Q: How does a nanobody grip a surface where charged side chains, which favor water, sit among small hydrophobic ones, which favor burial? The target is arsenate reductase from Pseudomonadota.

Target: MQLTPEQLFRLLSDPTRLRCIMLLQSEGSLCVCELTAALDIVQPKVSRHLATLRAAGLVVDERRGQWVHYRLPDNLPVWVQEILKATVHGHDDRTERERLAAMPARPFTIDRQSA

Starting nanobody: EVQLVESGGGVVQPGGSLRLSCAASGFISDRDIMYWYRQAAGIERELIASIYHENDAYYVDSVKGRFTISRDNSENTMYLQMNSLRAEDTGLYYCAKDDVTPDNVPWDDEEELAVWGQGTLVTVSS

Predicted starting complex, target first:
């Protein structure tokens, strides 16, 4: 849990991991199927990136019924939170959000909070 | 360190079925991603299926609808039910899991942190 700035930026320099984090920041929580659809990347590659992020402490997973959902931890260091908030302004995830909205059957459409 | 051992391979006719098992020597968390790969002669090892906990499964198109991956975390065992087998399914089948911990986090895709089994041979002969 002692993430250094060098480690954070190395993690986020990967485009897939950055896109995952930005989507989780904006959506709150997503399952691997939603991330796979949004990113248009084969599920095993998305799953491995999520495992890397989880091991580094940047995401947590939660079981909701039969589905595993990912989100950013509540206890991220303040400096990490501020970097992610600022990064939203320089990141364009319009394509990912359009793919997400176009999913035929999202497993979780009810309790998404607007923040 | 956890070791993986595959079993259940053998010779089967086209259209037949086999069930592969992947037994782990120790605890497997339901947060561990487990995989089945296969390797045909002269070809690179390819992913065919993966699973989170009990129900979050992925399949490549060539096996979708014919193969079913499952796991029993209480027995530390993963399974691959293979139906409607074809000659092209012949190969060495491996199970694998990611071995990502806070101490060995891979920082890019080229760092492969995986535990592999030895493989079990499946031959589909006409």
């Amino acid at each position: 849990m002692q993430l250094t700035p060098e480690q954070l930026f190395r993690l986020l320099s990967d485009p897939t991991r950055l896109r995952c984090i930005m989507l989780l920041q904006s959506e709150g929580s997503l399952c691997v199927c939603e991330l796979t659809a949004a990113l248009d990347i084969v599920q095993p590659k998305v799953s491995r990136h999520l495992a890397t992020l989880r091991a580094a402490g940047l995401v947590v997973d939660e079981r909701r019924g039969q589905w595993v959902h990912y989100r950013l931890p509540d206890n991220l260091p303040v400096w990490v939170q501020e970097i992610l908030k600022a990064t939203v302004h320089g990141h364009d995830d319009r394509t990912e959000r359009e793919r997400l909205a176009a999913m035929p059957a999202r497993p979780f459409t009810i309790d998404r909070q607007s923040a | 360190e956890v070791q993986l051992v595959e079993s259940g391979g053998g010779v089967v006719q086209p259209g037949g079925s086999l069930r592969l098992s992947c037994a782990a020597s120790g605890f497997i968390s339901d947060r561990d991603i487990m995989y089945w790969y296969r390797q045909a002669a002269g070809i690179e090892r390819e992913l065919i299926a993966s699973i989170y906990h009990e129900n979050d499964a992925y399949y490549v198109d060539s096996v979708k609808g014919r193969f079913t991956i499952s796991r029993d975390n209480s027995e530390n065992t993963m399974y691959l039910q293979m139906n409607s087998l074809r000659a092209e399914d012949t190969g060495l089948y491996y199970c694998a899991k990611d071995d990502v911990t806070p101490d060995n986090v891979p920082w890019d895709d080229e760092e492969e942190l995986a535990v592999w089994g030895q493989g079990t041979l499946v031959t589909v002969s006409s």

A: It has to complement both kinds. All structures and outcomes here come from computer modelling, not measurement. Numbering runs sequentially along each chain, with no antibody scheme. Each step edits the parent, the best binder so far.

Q: What do p.Ile33Leu, p.Tyr52Asn and p.Tyr58Phe do?

A: Ile33 in CDR1 meets target Ser47; in CDR2, Tyr52 meets target Val32, and Tyr58 target Gln43 and Pro44. The step is expected to hurt. No reliable pose emerges to explain why.

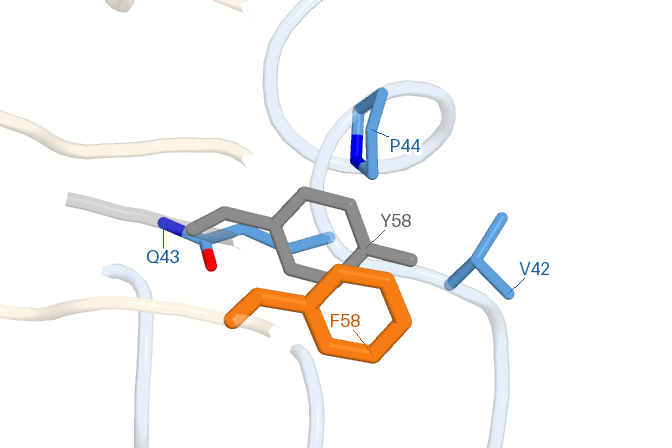
p.Tyr58Phe near Val42, Gln43 and Pro44, with the old side chain gray, the new orange and target residues blue. Throughout, dashed lines are the polar contacts of just the one model drawn; only those that persist from model to model count as bonds in the text.

Q: And p.His53Asn with p.Trp107Asp?

A: His53 hydrogen-bonds to the target's Gln66 backbone and touches its Val68, while Trp107 in CDR3 rests on target Gln7, Arg10 and Leu11. These edits should hurt. Placement is uncertain, though aspartate seems a poor substitute for a broad ring.

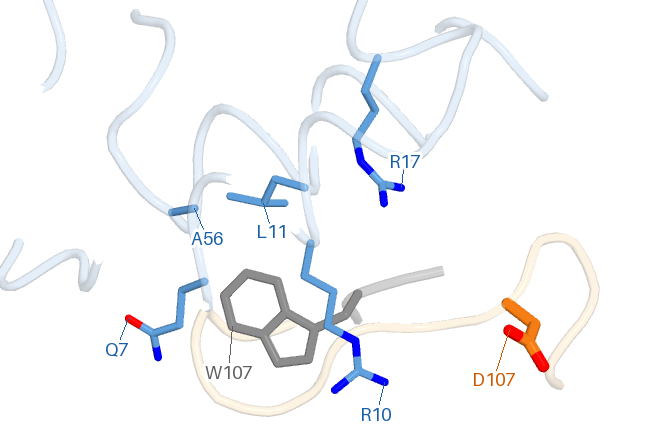
p.Trp107Asp, overlaid on the parent's pose, near target Gln7, Arg10 and Leu11.

Q: What about p.Ile33Tyr, p.Thr101Trp and p.Glu112Gln?

A: Ile33 contacts target Ser47, Thr101 grazes target Ala55, and Glu112 has no stable partner. The trio is predicted to hurt, with a pose too doubtful to interpret.

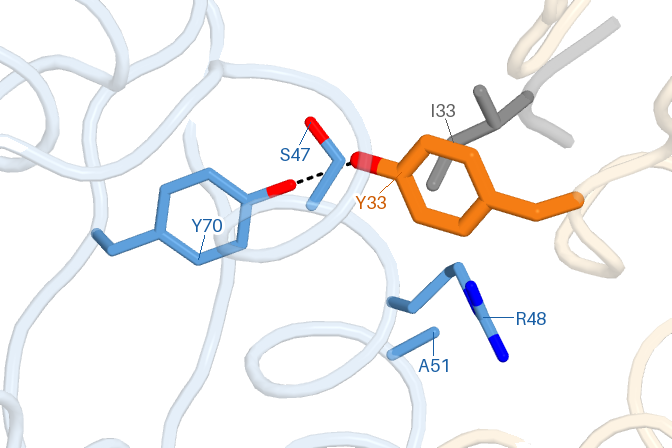
p.Ile33Tyr near target Ser47, Arg48 and Ala51.

Q: How do p.Arg31Lys, p.Asp56Ile and p.Val105Gln fare?

A: Arg31 forms a salt bridge with target Asp61, Asp56 skims target Val32, Gln43 and Trp67, and Val105 meets target Ala55 and Ala56. Expect this to hurt. Without a dependable pose, the cause stays open.

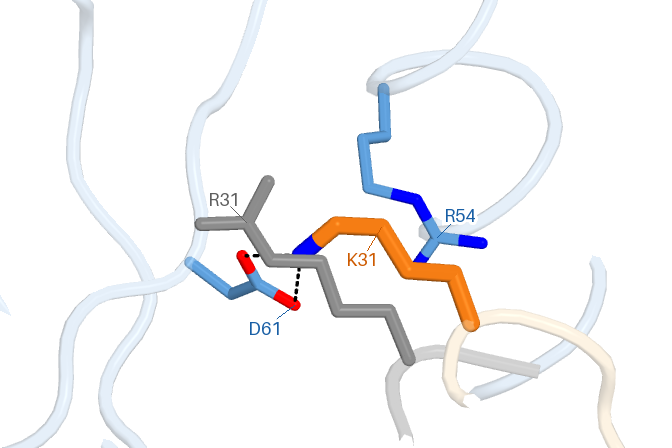
p.Arg31Lys near target Arg54 and Asp61.

Q: And p.Ser50Glu with p.Tyr58Thr?

A: Ser50 brushes target Pro44, and Tyr58 lies against target Gln43 and Pro44. The pair is expected to hurt. The new contacts are uncertain, but losing the ring may cost packing.

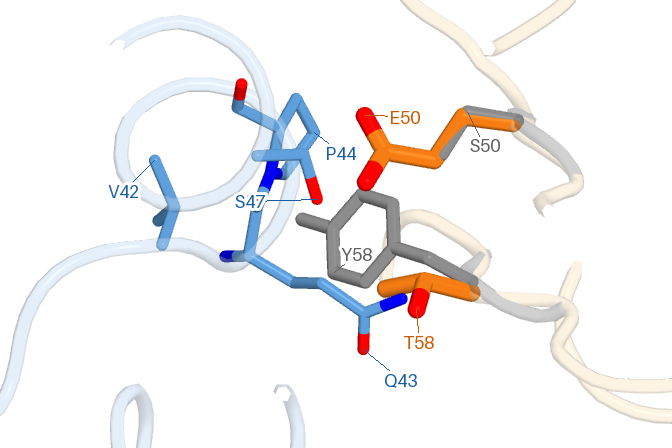
p.Tyr58Thr and p.Ser50Glu, overlaid on the parent's pose, near target Gln43 and Pro44.

Q: What of p.Asp98Leu and p.Trp107Ile?

A: In CDR3, Asp98 pairs with target Arg48, and Trp107 covers target Gln7, Arg10 and Leu11. Little change is predicted, so the parent stays. Leu98 still meets target Arg48, and Ile107 target Arg10. Binder Tyr52 gains hydrogen bonds to target Arg54 and Asp61, perhaps offsetting the losses.

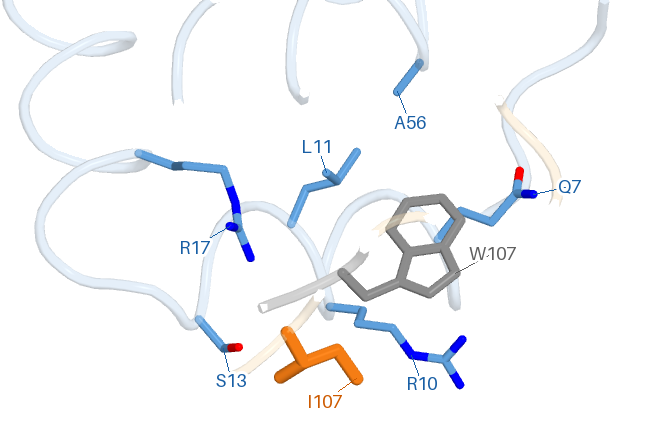
p.Trp107Ile near target Gln7, Arg10 and Leu11.

Q: And p.Ala57Ile with p.Tyr58Trp?

A: Ala57 grazes target Gln43, while Tyr58 covers target Gln43 and Pro44. This is expected to help and becomes the parent. Ile57 remains peripheral, but Trp58 also reaches target Val42, so the larger ring plausibly contributes. Binder Tyr52 trades target Val32 for Arg54.

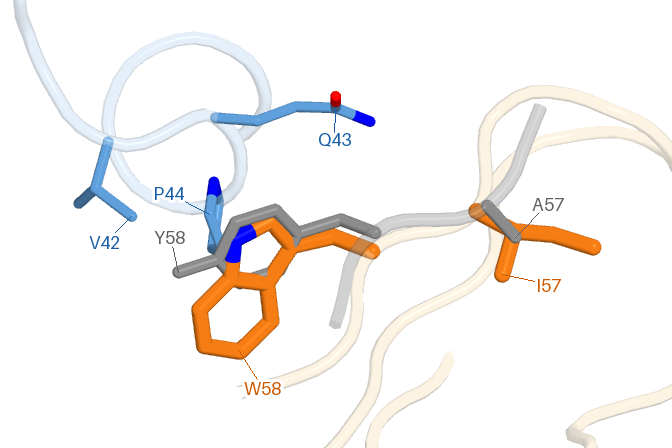
p.Tyr58Trp and p.Ala57Ile near target Val42, Gln43 and Pro44.

Q: What follows from p.Tyr52Arg, p.His53Tyr and p.Asp56Phe?

A: Tyr52 now hydrogen-bonds to target Arg54 and Asp61, His53 meets target Val68, and Asp56 target Val32 and Val68. The combination should hurt. Phe56 packs broadly and Arg52 pairs with target Asp61, but its positive charge sits near target Arg54, which may repel it.

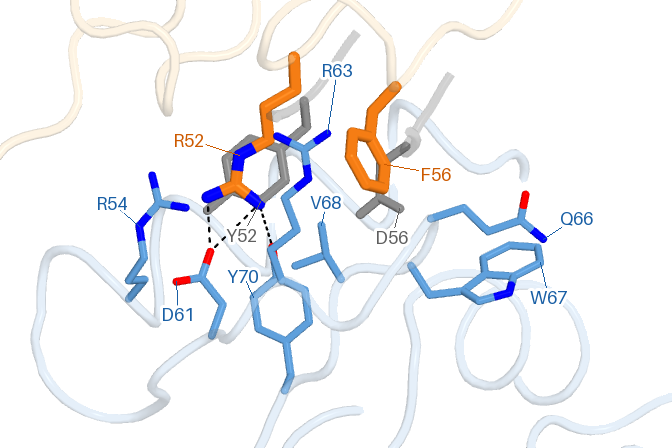
p.Tyr52Arg and p.Asp56Phe near target Arg54, Asp61 and Trp67.

Q: And p.Val100Ile with p.Val105Leu?

A: Both CDR3 valines just reach the target helix around Thr52. The edits are predicted to help, and both carry forward. Ile100 settles on target Ala51 and Leu105 on target Ala55; the longer chains probably fill space above these small residues.

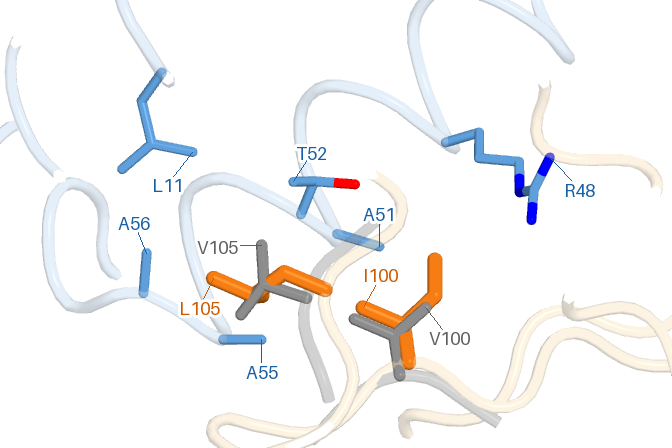
p.Val100Ile and p.Val105Leu near target Ala51, Thr52 and Ala55.

Q: How about p.Trp58Tyr with p.Trp107Ile?

A: Trp58 spans target Val42 to Pro44, and Trp107 covers target Gln7, Arg10 and Leu11. Replacing both is expected to hurt. Tyr58 keeps the same partners, while Ile107 loses target Gln7 and makes a backbone hydrogen bond to target Arg17. Smaller side chains may bury less surface.

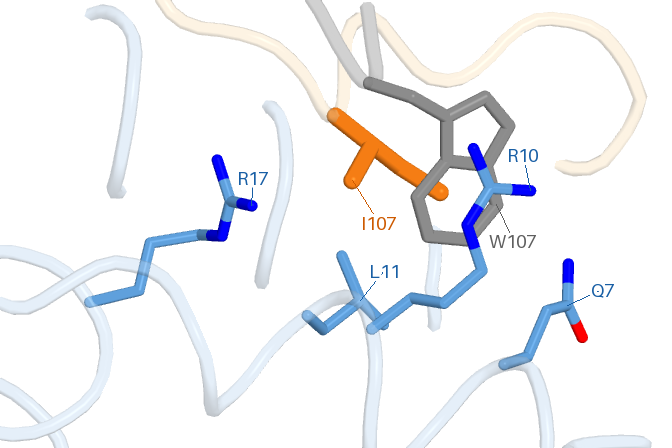
p.Trp107Ile near target Gln7, Arg10, Leu11 and Arg17.

Q: What do p.His53Ser, p.Glu54Ala and p.Ile57Thr do?

A: His53 meets target Val68, Glu54 forms a salt bridge with target Arg63, and Ile57 grazes target Gln43. Together they should help, giving a new parent. Ser53 and Ala54 make little contact, but Thr57's backbone hydrogen-bonds to target Gln43. Perhaps CDR2 seats better with smaller residues.

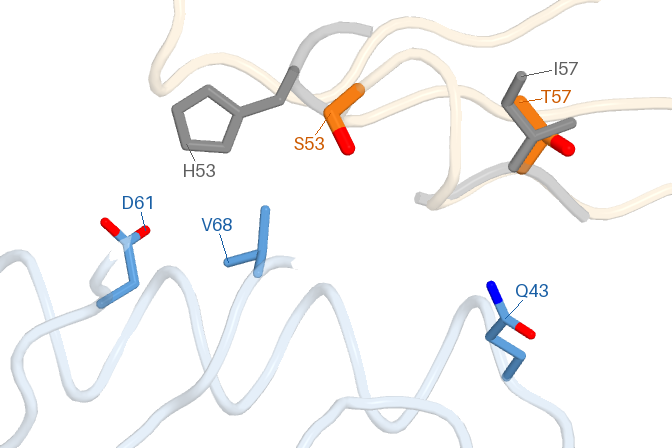
p.His53Ser and p.Ile57Thr near target Gln43 and Val68.

Q: And p.Asp56Asn, p.Asp98Ile and p.Leu113Tyr?

A: Asp56 touches target Val32 and hydrogen-bonds to target Gln43. Asp98 pairs with target Arg48, which Leu113 brushes. This is expected to hurt badly. Both the hydrogen bond and the salt bridge disappear, and removing two negative charges probably suits this arginine-rich site poorly.

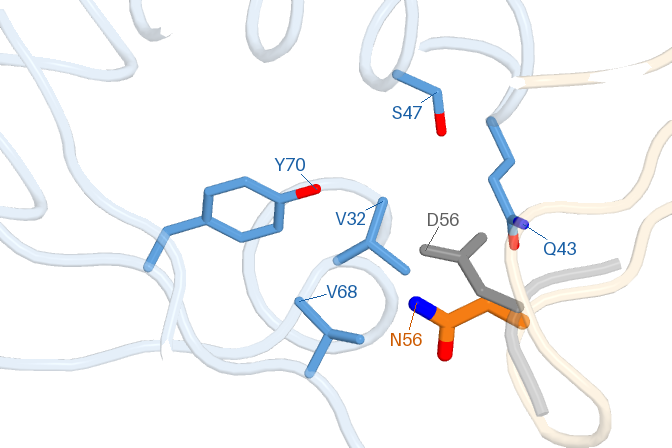
p.Asp56Asn near target Val32 and Gln43.

Q: What about p.Trp58Thr with p.Glu112Gln?

A: Trp58 covers target Val42 to Pro44, and Glu112's backbone hydrogen-bonds to target Arg48. The prediction is that they hurt greatly. Thr58 swaps target Val42 for Val32, and binder positions 57 and 112 lose their backbone bonds, suggesting that both loops sit less well.

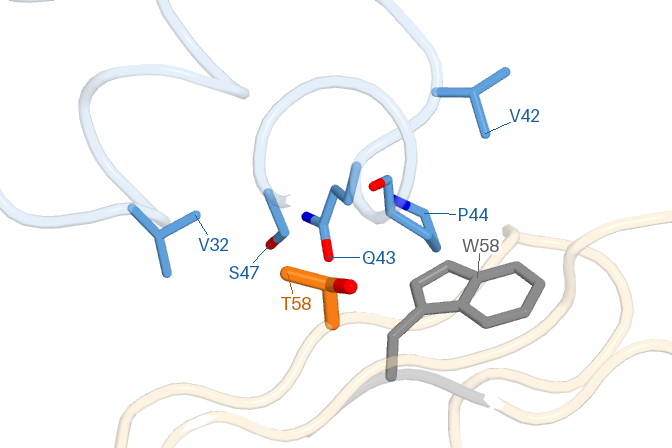
p.Trp58Thr near target Val32, Val42, Gln43 and Pro44.

Q: And p.Thr101Ile, p.Pro106Met and p.Leu113Val?

A: Pro106 rests on target Arg48 and Thr52, while Thr101 skims target Ala55 and Leu113 target Arg48. Expect these to hurt severely. Met106 only grazes target Arg10, the pose shifts, and binder Arg31 loses its salt bridge. Proline's rigidity may hold CDR3 in shape.

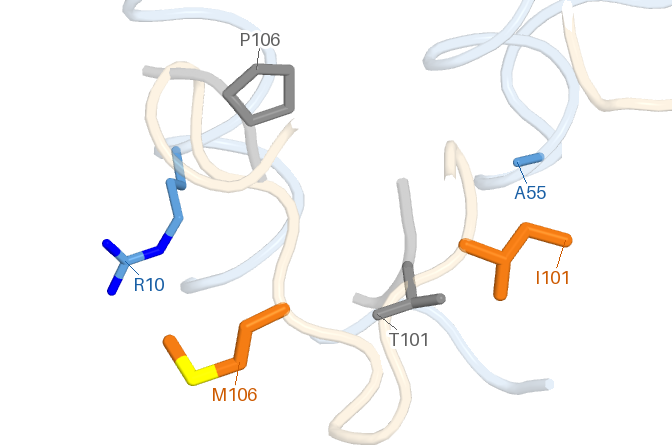
p.Pro106Met and p.Thr101Ile near target Arg10 and Ala55, with the parent overlaid on the new pose.

Q: How do p.Ser50Phe and p.Asp109Glu fare?

A: Ser50 brushes target Pro44. Asp109, close to target Asp14, pairs with target Lys45 and hydrogen-bonds to target His49. The step is predicted to hurt. Glu109 keeps the salt bridge but loses the hydrogen bond. Phe50 gains packing around target Pro44, possibly crowding binder Asp56 and Trp58, which both lose contacts.

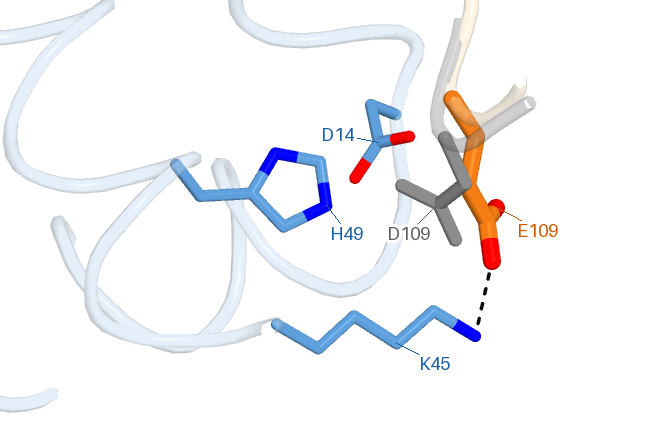
p.Asp109Glu near target Asp14, Lys45 and His49.

Q: What of p.Asp56Tyr with p.Asp98Trp?

A: Asp56 engages target Val32 and Gln43, and Asp98 target Arg48. These edits are expected to hurt heavily. Tyr56 adds contacts with target Trp67 and Val68, but Trp98 lies on target Arg48 without balancing its charge. Extra packing apparently cannot replace the lost polar contacts.

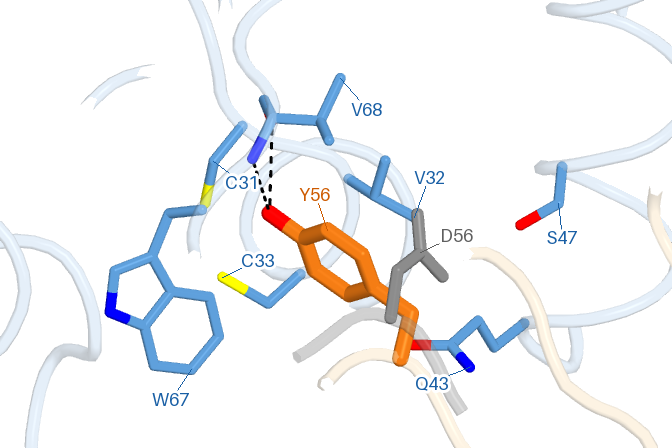
p.Asp56Tyr near target Val32, Gln43, Trp67 and Val68.

Q: And p.Asp56Tyr with p.Asp108Tyr?

A: Asp56 has those same partners, and Asp108 hardly reaches target Arg48. This too should hurt, though less. Tyr56 packs widely and Tyr108 grazes target Arg10. As in the previous step, binder Tyr52 loses its bond to target Asp61, so Tyr56 may disturb it.

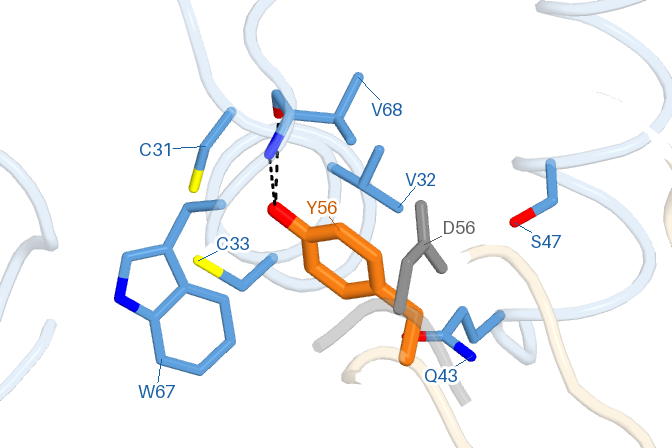
p.Asp56Tyr near target Val32, Cys33, Gln43 and Val68.

Q: Which design ranks highest?

A: The parent from step 11, predicted to bind far better than the start. It carries p.His53Ser, p.Glu54Ala, p.Ala57Thr, p.Tyr58Trp, p.Val100Ile and p.Val105Leu.

Its sequence: EVQLVESGGGVVQPGGSLRLSCAASGFISDRDIMYWYRQAAGIERELIASIYSANDTWYVDSVKGRFTISRDNSENTMYLQMNSLRAEDTGLYYCAKDDITPDNLPWDDEEELAVWGQGTLVTVSS

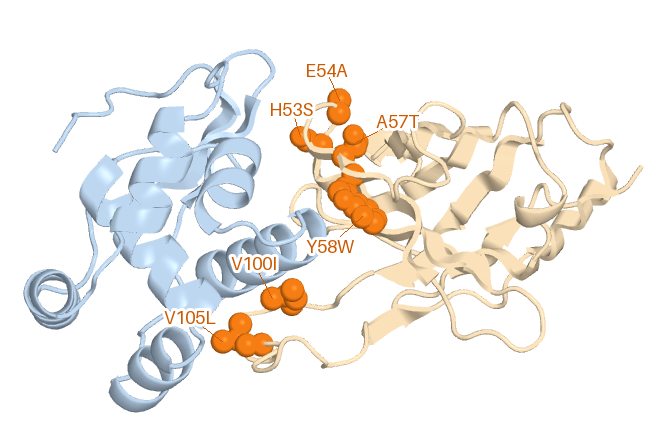
The final complex, with the target pale blue, the binder pale orange and side chains that differ from the start as orange spheres.

Q: So what does this target want from a binder?

A: The predictions favor a large aromatic at binder position 58 over target Val42 to Pro44, longer aliphatic chains at 100 and 105 over target Ala51 and Ala55, and Pro106 followed by Trp107, whose ring covers the target helix around Arg10. They also favor small residues at binder positions 53 and 54, together with Thr57.

The preferred polar contacts join binder Arg31 and Tyr52 to target Arg54 and Asp61, and binder aspartates 56, 98 and 109 to target Gln43, Arg48 and Lys45, respectively.

The predictions argue against positive charge at binder position 52, bulk at 50 or 56, a small residue at 58, and removing interface aspartates together. Because every step combines edits, each preference is an inference, and step 6 suggests that even Asp98 and Trp107 are replaceable in some settings.